# Side-chain replacements in a minibinder against ester cyclase

The target is ester cyclase.

Target sequence: MSSDAIKAVVRRFNEEVIAKGDRASFDALIHPDFVNRSAPAGAPDGPESLWNTFEHVLRPALGELRVTIHDQVAEGDKVTTRKTVSGTHVGTLLGMEATWRAVAIDVIDIVRVVDGRYAEHWGLNTLAAVLAQLKN

Starting binder sequence: PSAVDRLLALGFDIVGEAGNEAERQGYIENFRRGLNAVPDLTDADSEKVLYLLSLFFDSDTWARLKNLVDAR

Co-folded model of the target and the binder:
């Protein structure tokens, strides 16, 4: 696939799956052998853990959940994305009750795309710093 | 609040710059104390807690937290 085509796969995942929670899009865009390489060894790291993070951890906690993509770089079969996941803190997030404050989580991740589908993911994010801010 | 929520809240009292060793060690210590303070944590709760913590921590830190859960 071209660099533009694999960037489009990642843009579609961020908009349709992460921001909108569309399960059909998730099923279409996830490789059955997907692995989150940023998950600790022994922790859940497959397709359903990725879905649960967005649908059952983030979306219930963040009202008007959205993703803003700032940059993308593609090389070979990998896309690096710099993005912000944002919303209003309206539900319990990792033990922290709603504060109704604005939340912005900055993310840099790398996705390996195989046959138009997410096959591997590496990521770093500022969620810990955001939780510290919400506590104050 | 659920046992899971209470444990996570106690552990995150010091979360800030999670990328440095002092803050990782502080979290581990708070989490250890939290396990003692939430004795109603079931095995299913423990699995959920470890899953949620896997969203934050590197493999080394997560393994240390898992060892605390397993040792309780």

However plausible they seem, the structures and binding effects described here are computed, not measured.

## S to E at position 54

The first step changes S to E at position 54, in the binder's third helix, where the serine rests against target P40. Predicted affinity falls, and the starting design remains the running best. No reliable bound arrangement emerges, but a long, charged side chain may fit poorly beside a nonpolar proline ring.

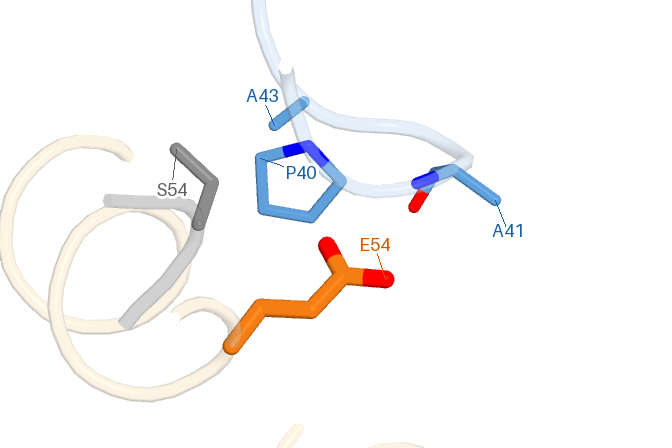
S to E at position 54, with the old side chain in gray, the new one in orange, and target P40, A41 and A43 in blue. Here and below, any dashes link polar atoms that lie close in one sampled model; the text goes by what most predictions agree on, which may be fewer bonds.

## Y to H at position 51

Binder Y51, also in helix 3, lies against target P44, S49 and N52 and hydrogen bonds to T53 and the backbones of S49 and T53. Changing Y to H is predicted to impair binding. The variant's placement is uncertain; histidine is probably too short to reproduce both the packing and the bonds of tyrosine.

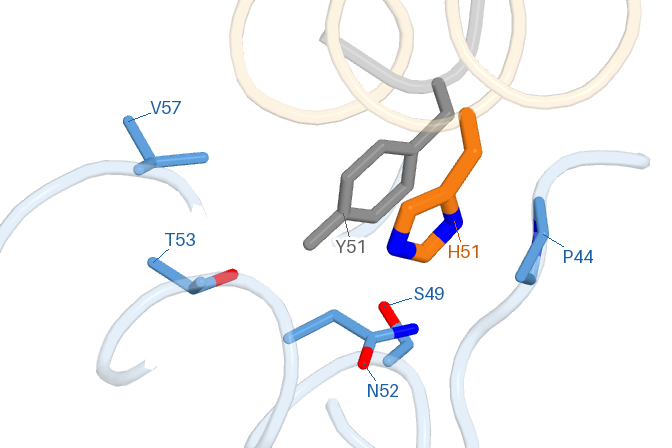
Y to H at position 51, with target P44, S49, N52 and T53.

## W to V at position 62

This step changes W to V at position 62 in helix 4, where the tryptophan covers target loop residues P40, G42 and A43. The predicted effect is negative. There is no dependable model of the new contacts, though a small branched side chain presumably cannot cover the loop as a broad ring does.

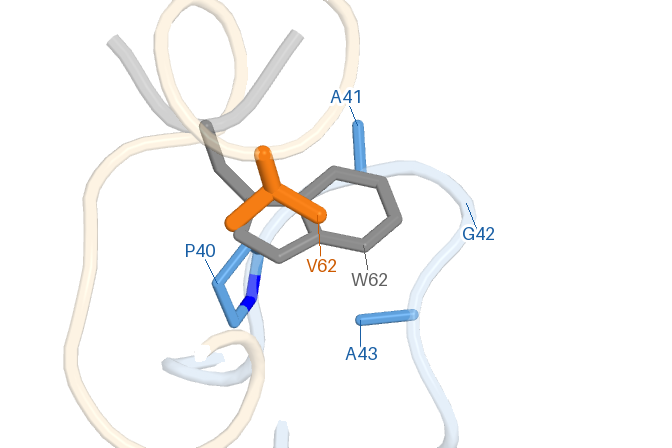
W to V at position 62, beside target P40 through A43.

## G to I at position 16

Binder G16, in helix 1, only grazes target A128 and A132. With a replacement of G to I, predicted affinity rises, and the variant becomes the running best. The isoleucine meets target L131 and A132, probably filling a nonpolar space that glycine leaves empty. Nearby, binder E17 gains a salt bridge to target K135, while binder D13 loses its backbone hydrogen bond to that lysine.

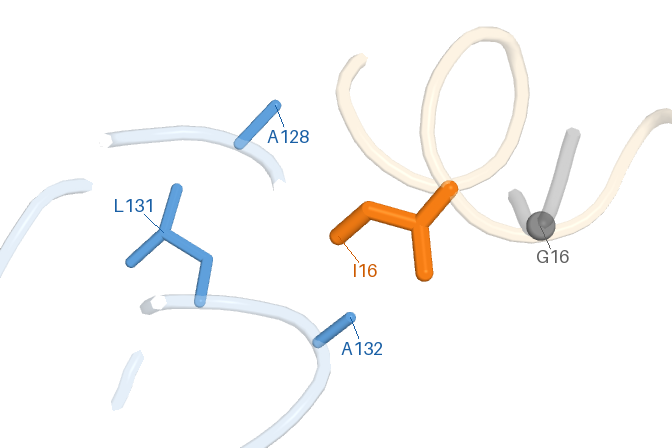
G to I at position 16, with the old binder overlaid on the new pose near target A128, L131 and A132.

## F to V at position 12

The next replacement is F to V at position 12 in helix 1, where the ring now contacts target L131. Predicted affinity increases sharply, and V12 is carried forward with I16. Valine keeps the L131 contact, and binder I16 now also reaches target A128. A less bulky residue may let the helix settle better, although so modest a contact change hardly explains the size of the gain.

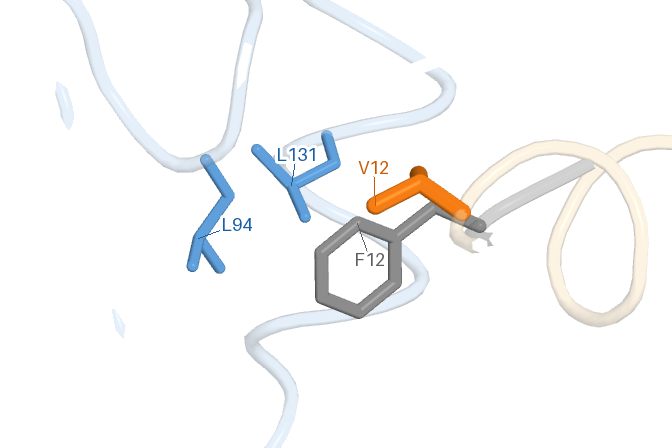
F to V at position 12, with target L94 and L131.

## D to E at position 5

Early in helix 1, binder D5 sits against target loop residue G95. Changing D to E has a strongly negative predicted effect. Glutamate only brushes target T92 and G95; elsewhere, binder I16 gains contact with target K135 and binder F56 loses target A128. Since the charge is unchanged, the extra length is the likely problem.

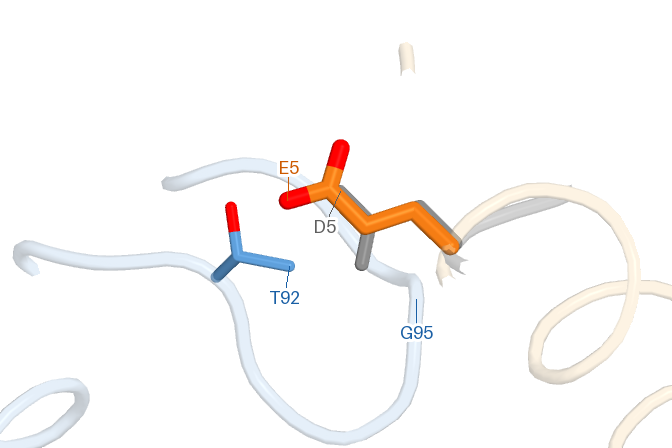
D to E at position 5, near target T92 and G95.

## I to K at position 16

This step changes I to K at position 16, where isoleucine contacts target A128, L131 and A132. Predicted affinity falls steeply. The lysine lies along target A132 and K135 and hydrogen bonds to N136. That bond apparently cannot compensate for losing the nonpolar contact with L131 and placing a positive charge beside another lysine.

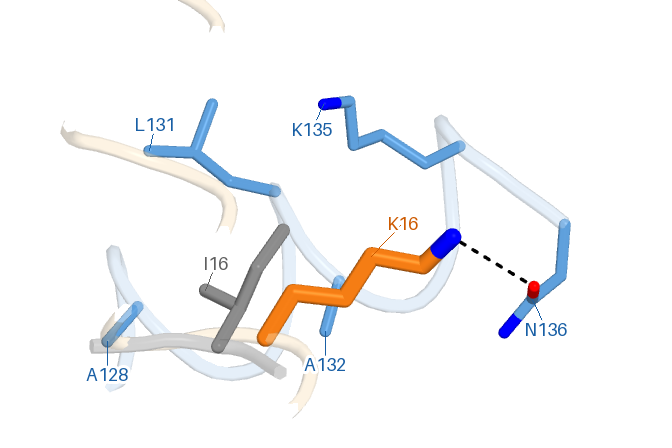
I to K at position 16, with target A128, L131, A132, K135 and N136.

## D to Y at position 13

In the running best, D13 of helix 1 forms a salt bridge with target K135. A replacement of D to Y is predicted to impair binding severely. Both the tyrosine and binder E17 press against K135, but the charge pair at position 13 is gone. Mere contact with this lysine seems a poor substitute for an opposite charge.

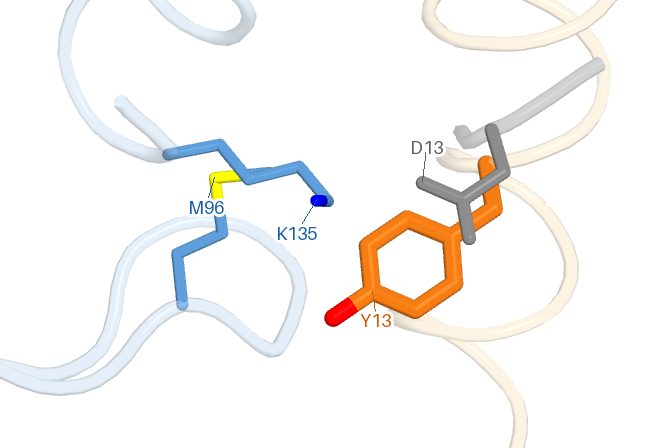
D to Y at position 13, with target M96 and K135.

## E to D at position 17

One helical turn along, binder E17 also pairs with target K135. When it is shortened from E to D, predicted affinity decreases. The salt bridge survives, yet binder I16 and F56 both lose contact with target A128. The shorter acid may hold the lysine only at the cost of shifting the neighboring interface.

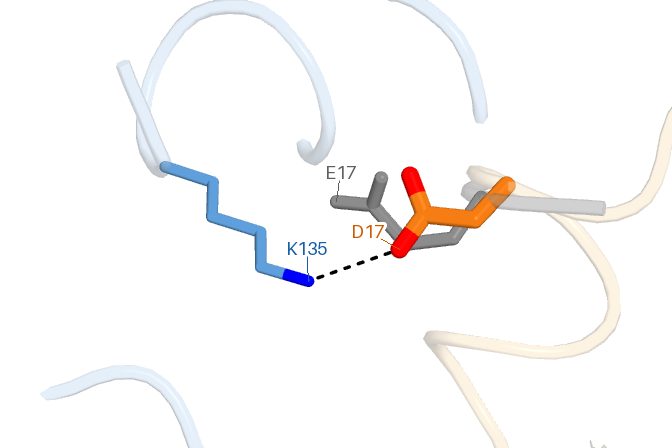
E to D at position 17, beside target K135.

## L to E at position 8

Here the replacement is L to E at position 8 in helix 1, whose leucine meets target loop residue L94. The predicted effect is markedly negative. The complex cannot be modelled with confidence, but a likely cause is the exchange of a leucine pair for a charge that is costly to remove from water.

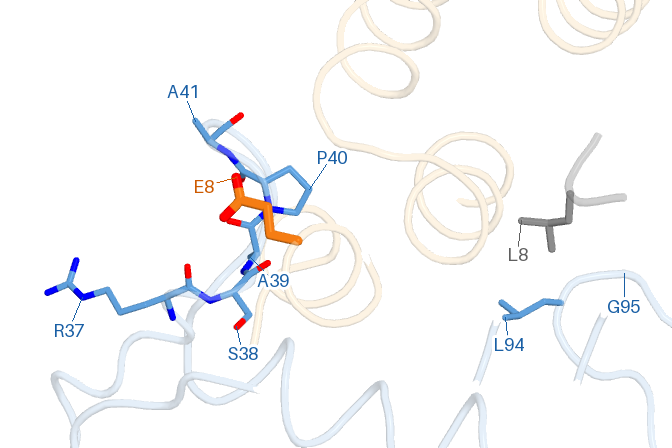
L to E at position 8, with the variant overlaid on the earlier pose and target R37 through A41, L94 and G95 drawn.

## I to V at position 16

Changing I to V at position 16 trims one carbon from the side chain that spans target A128, L131 and A132. Predicted affinity falls. Valine touches target L131, A132 and K135, and binder E17 adds packing against K135, but neither V16 nor binder F56 reaches target A128. Taken with glycine and lysine, this suggests that the site prefers a nonpolar residue with the reach of isoleucine.

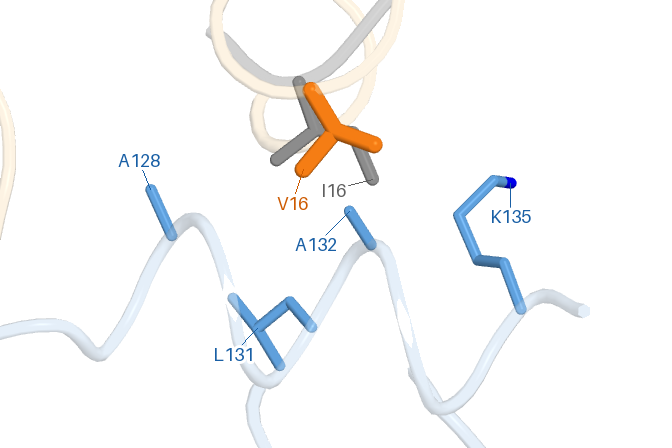
I to V at position 16, with target A128, L131, A132 and K135.

## W to L at position 62

Binder W62 rests on target P40 and A43 in the running best. On changing W to L, predicted affinity decreases greatly. Leucine makes no lasting contact with the target. Binder Y51 also loses its packing with target N52 and its bond to the T53 backbone, and binder F56 loses target A128. The tryptophan may therefore steady the interface well beyond its own site.

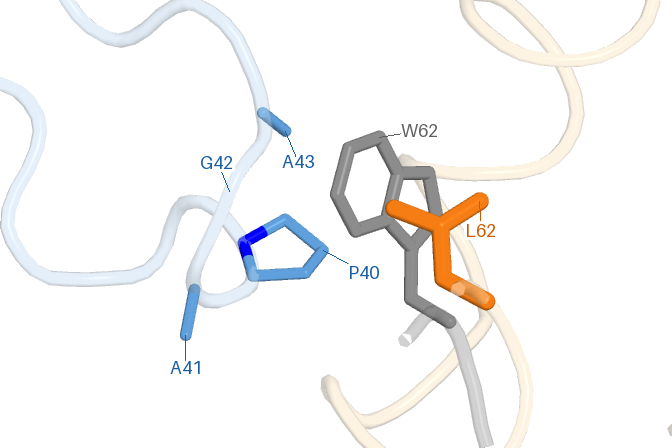
W to L at position 62, facing target P40 through A43.

## S to Y at position 59

This step changes S to Y at position 59 in helix 4, where serine touches target P40 and hydrogen bonds to the backbone of A41. The replacement is predicted to impair binding. Tyrosine lies against both residues but makes no such bond, probably because its hydroxyl sits too far from the binder's backbone.

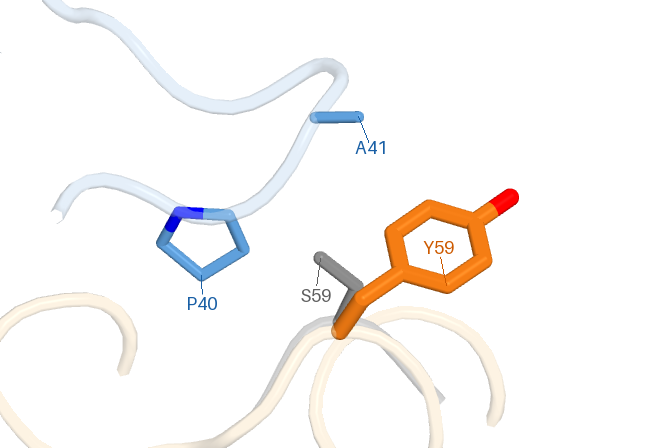
S to Y at position 59, with target P40 and A41.

## F to P at position 56

Binder F56, in helix 3, contacts a nonpolar group of target residues: L94, L127, A128 and L131. With a replacement of F to P, predicted affinity falls sharply. No trustworthy pose results. Proline removes the aromatic ring and lacks the amide hydrogen used in helical bonding, so lost packing and a distorted helix could both contribute.

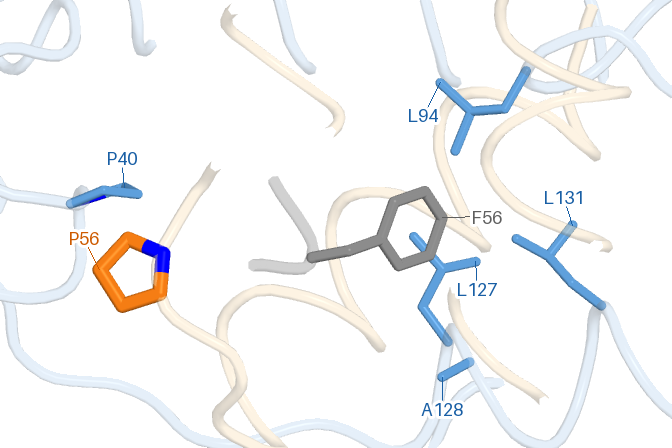
F to P at position 56, with the variant overlaid on the earlier pose near target L94, L127, A128 and L131.

## F to G at position 56

Changing F to G at position 56 removes the whole side chain that faces target L94, L127, A128 and L131. The predicted effect is strongly negative. The bound geometry is again unclear. Glycine probably leaves the nonpolar patch uncovered and loosens the helix, and this step cannot separate the two effects.

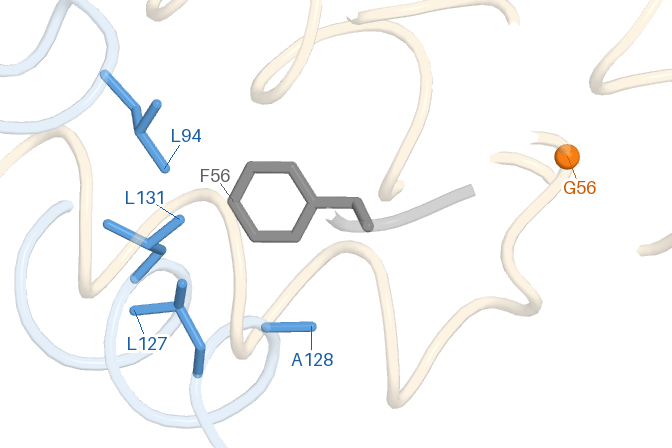
F to G at position 56, with the variant overlaid on the earlier pose beside target L94, L127, A128 and L131.

## W to V at position 62, with V12 and I16 present

The replacement of W to V at position 62 recurs, now in the running best, where the ring contacts target P40 and A43. Predicted affinity decreases steeply. Valine retains only P40. Binder Y51 loses its bonds to the backbones of target S49 and T53, and binder L55 parts from T53. As with leucine, a smaller aliphatic residue seems unable to cover the loop and keep helix 3 seated.

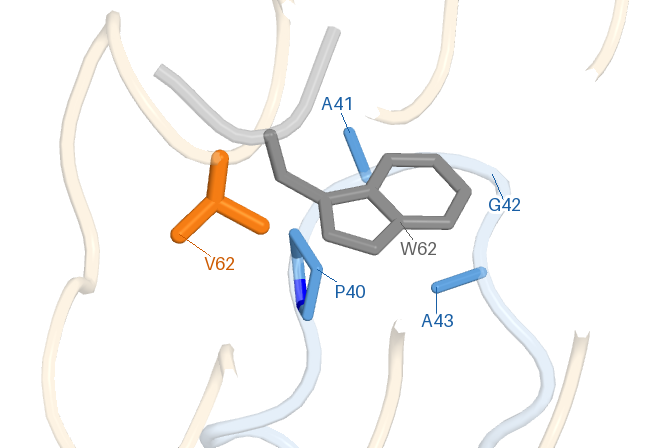
W to V at position 62, with target P40, A41, G42 and A43.

## V to I at position 12

Binder V12 touches target L131, and changing V to I adds one carbon there. Predicted affinity is essentially unchanged, so the running best keeps valine. Isoleucine contacts target L94 as well as L131, while binder L55 loses target T53. The gain and loss may cancel, and the position appears to accept either branched residue.

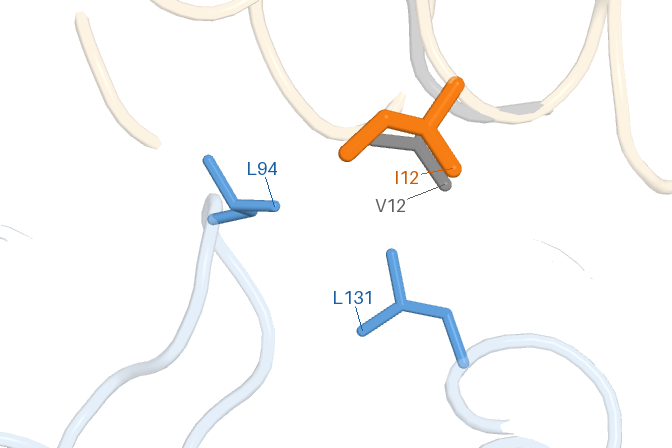
V to I at position 12, near target L94 and L131.

## L to G at position 52

This step changes L to G at position 52 in helix 3, where leucine by now makes only glancing contact with target V57 and L94. The predicted effect is positive, and G52 joins the running best. Glycine scarcely reaches L94. Binder I16 trades target A128 for K135, and binder F56 loses target L127 and A128. These contacts do not explain the gain, though removing a bulky side chain may let the binder sit differently.

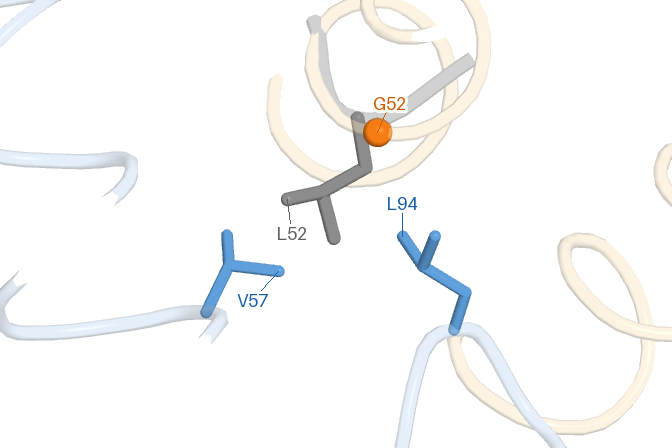
L to G at position 52, with target V57 and L94.

## F to V at position 56

With G52 in place, binder F56 contacts only target L94. Changing F to V is predicted to improve binding, and the variant becomes the running best. Valine meets target L127 instead; binder E17 adds packing against target K135, and binder Y51 loses its bond to the backbone of target T53. Unlike glycine or proline, valine offers both a nonpolar side chain and an ordinary backbone, which may be enough here. Its advantage could depend on G52, since it is tried only in that setting.

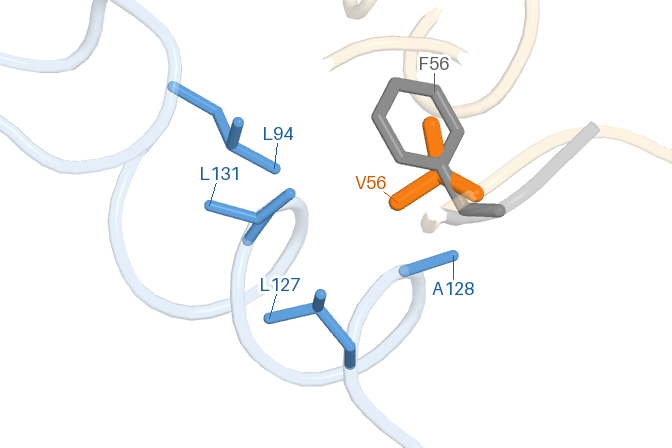
F to V at position 56, with target L94, L127, A128 and L131.

## The resulting design

The best design overall combines F to V at position 12, G to I at position 16, L to G at position 52 and F to V at position 56. Its predicted affinity is far above that of the start, and its interface is modelled with confidence.

Final binder sequence: PSAVDRLLALGVDIVIEAGNEAERQGYIENFRRGLNAVPDLTDADSEKVLYGLSLVFDSDTWARLKNLVDAR

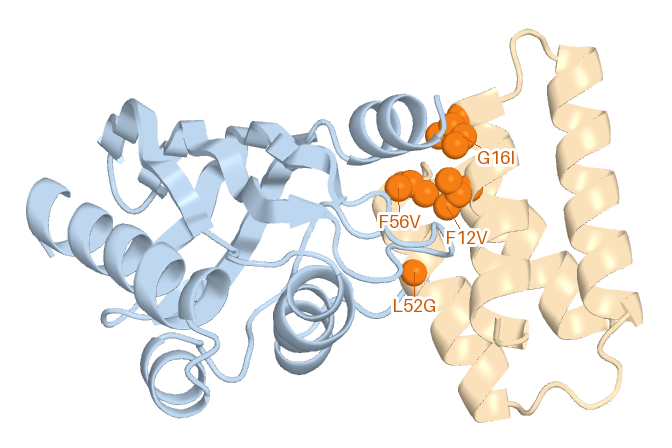
The whole final complex, with the target in pale blue, the binder in pale orange and the side chains that differ from the start as orange spheres.

## What this target wants from a binder

On binder helix 1, the predictions favor nonpolar side chains of well-matched size: leucine at position 8 against target L94, valine or isoleucine at 12 against L131, and isoleucine at 16 against L131 and A132. They also favor acids of particular lengths, with binder D13 and E17 pairing with target K135, and aspartate over glutamate at position 5.

Around the target's P40 loop and the helix bearing T53, the models prefer two large aromatic residues, binder Y51 and W62, and two small serines at 54 and 59. Y51 and S59 add hydrogen bonds to the target's backbone. Elsewhere in helix 3, less bulk is favored: glycine at 52 and, in its company, valine at 56 against target L127.

The predictions argue against charge at binder positions 8, 16 and 54, aromatic rings at 12, 13 and 59, smaller residues at 51 and 62, and glycine or proline at 56.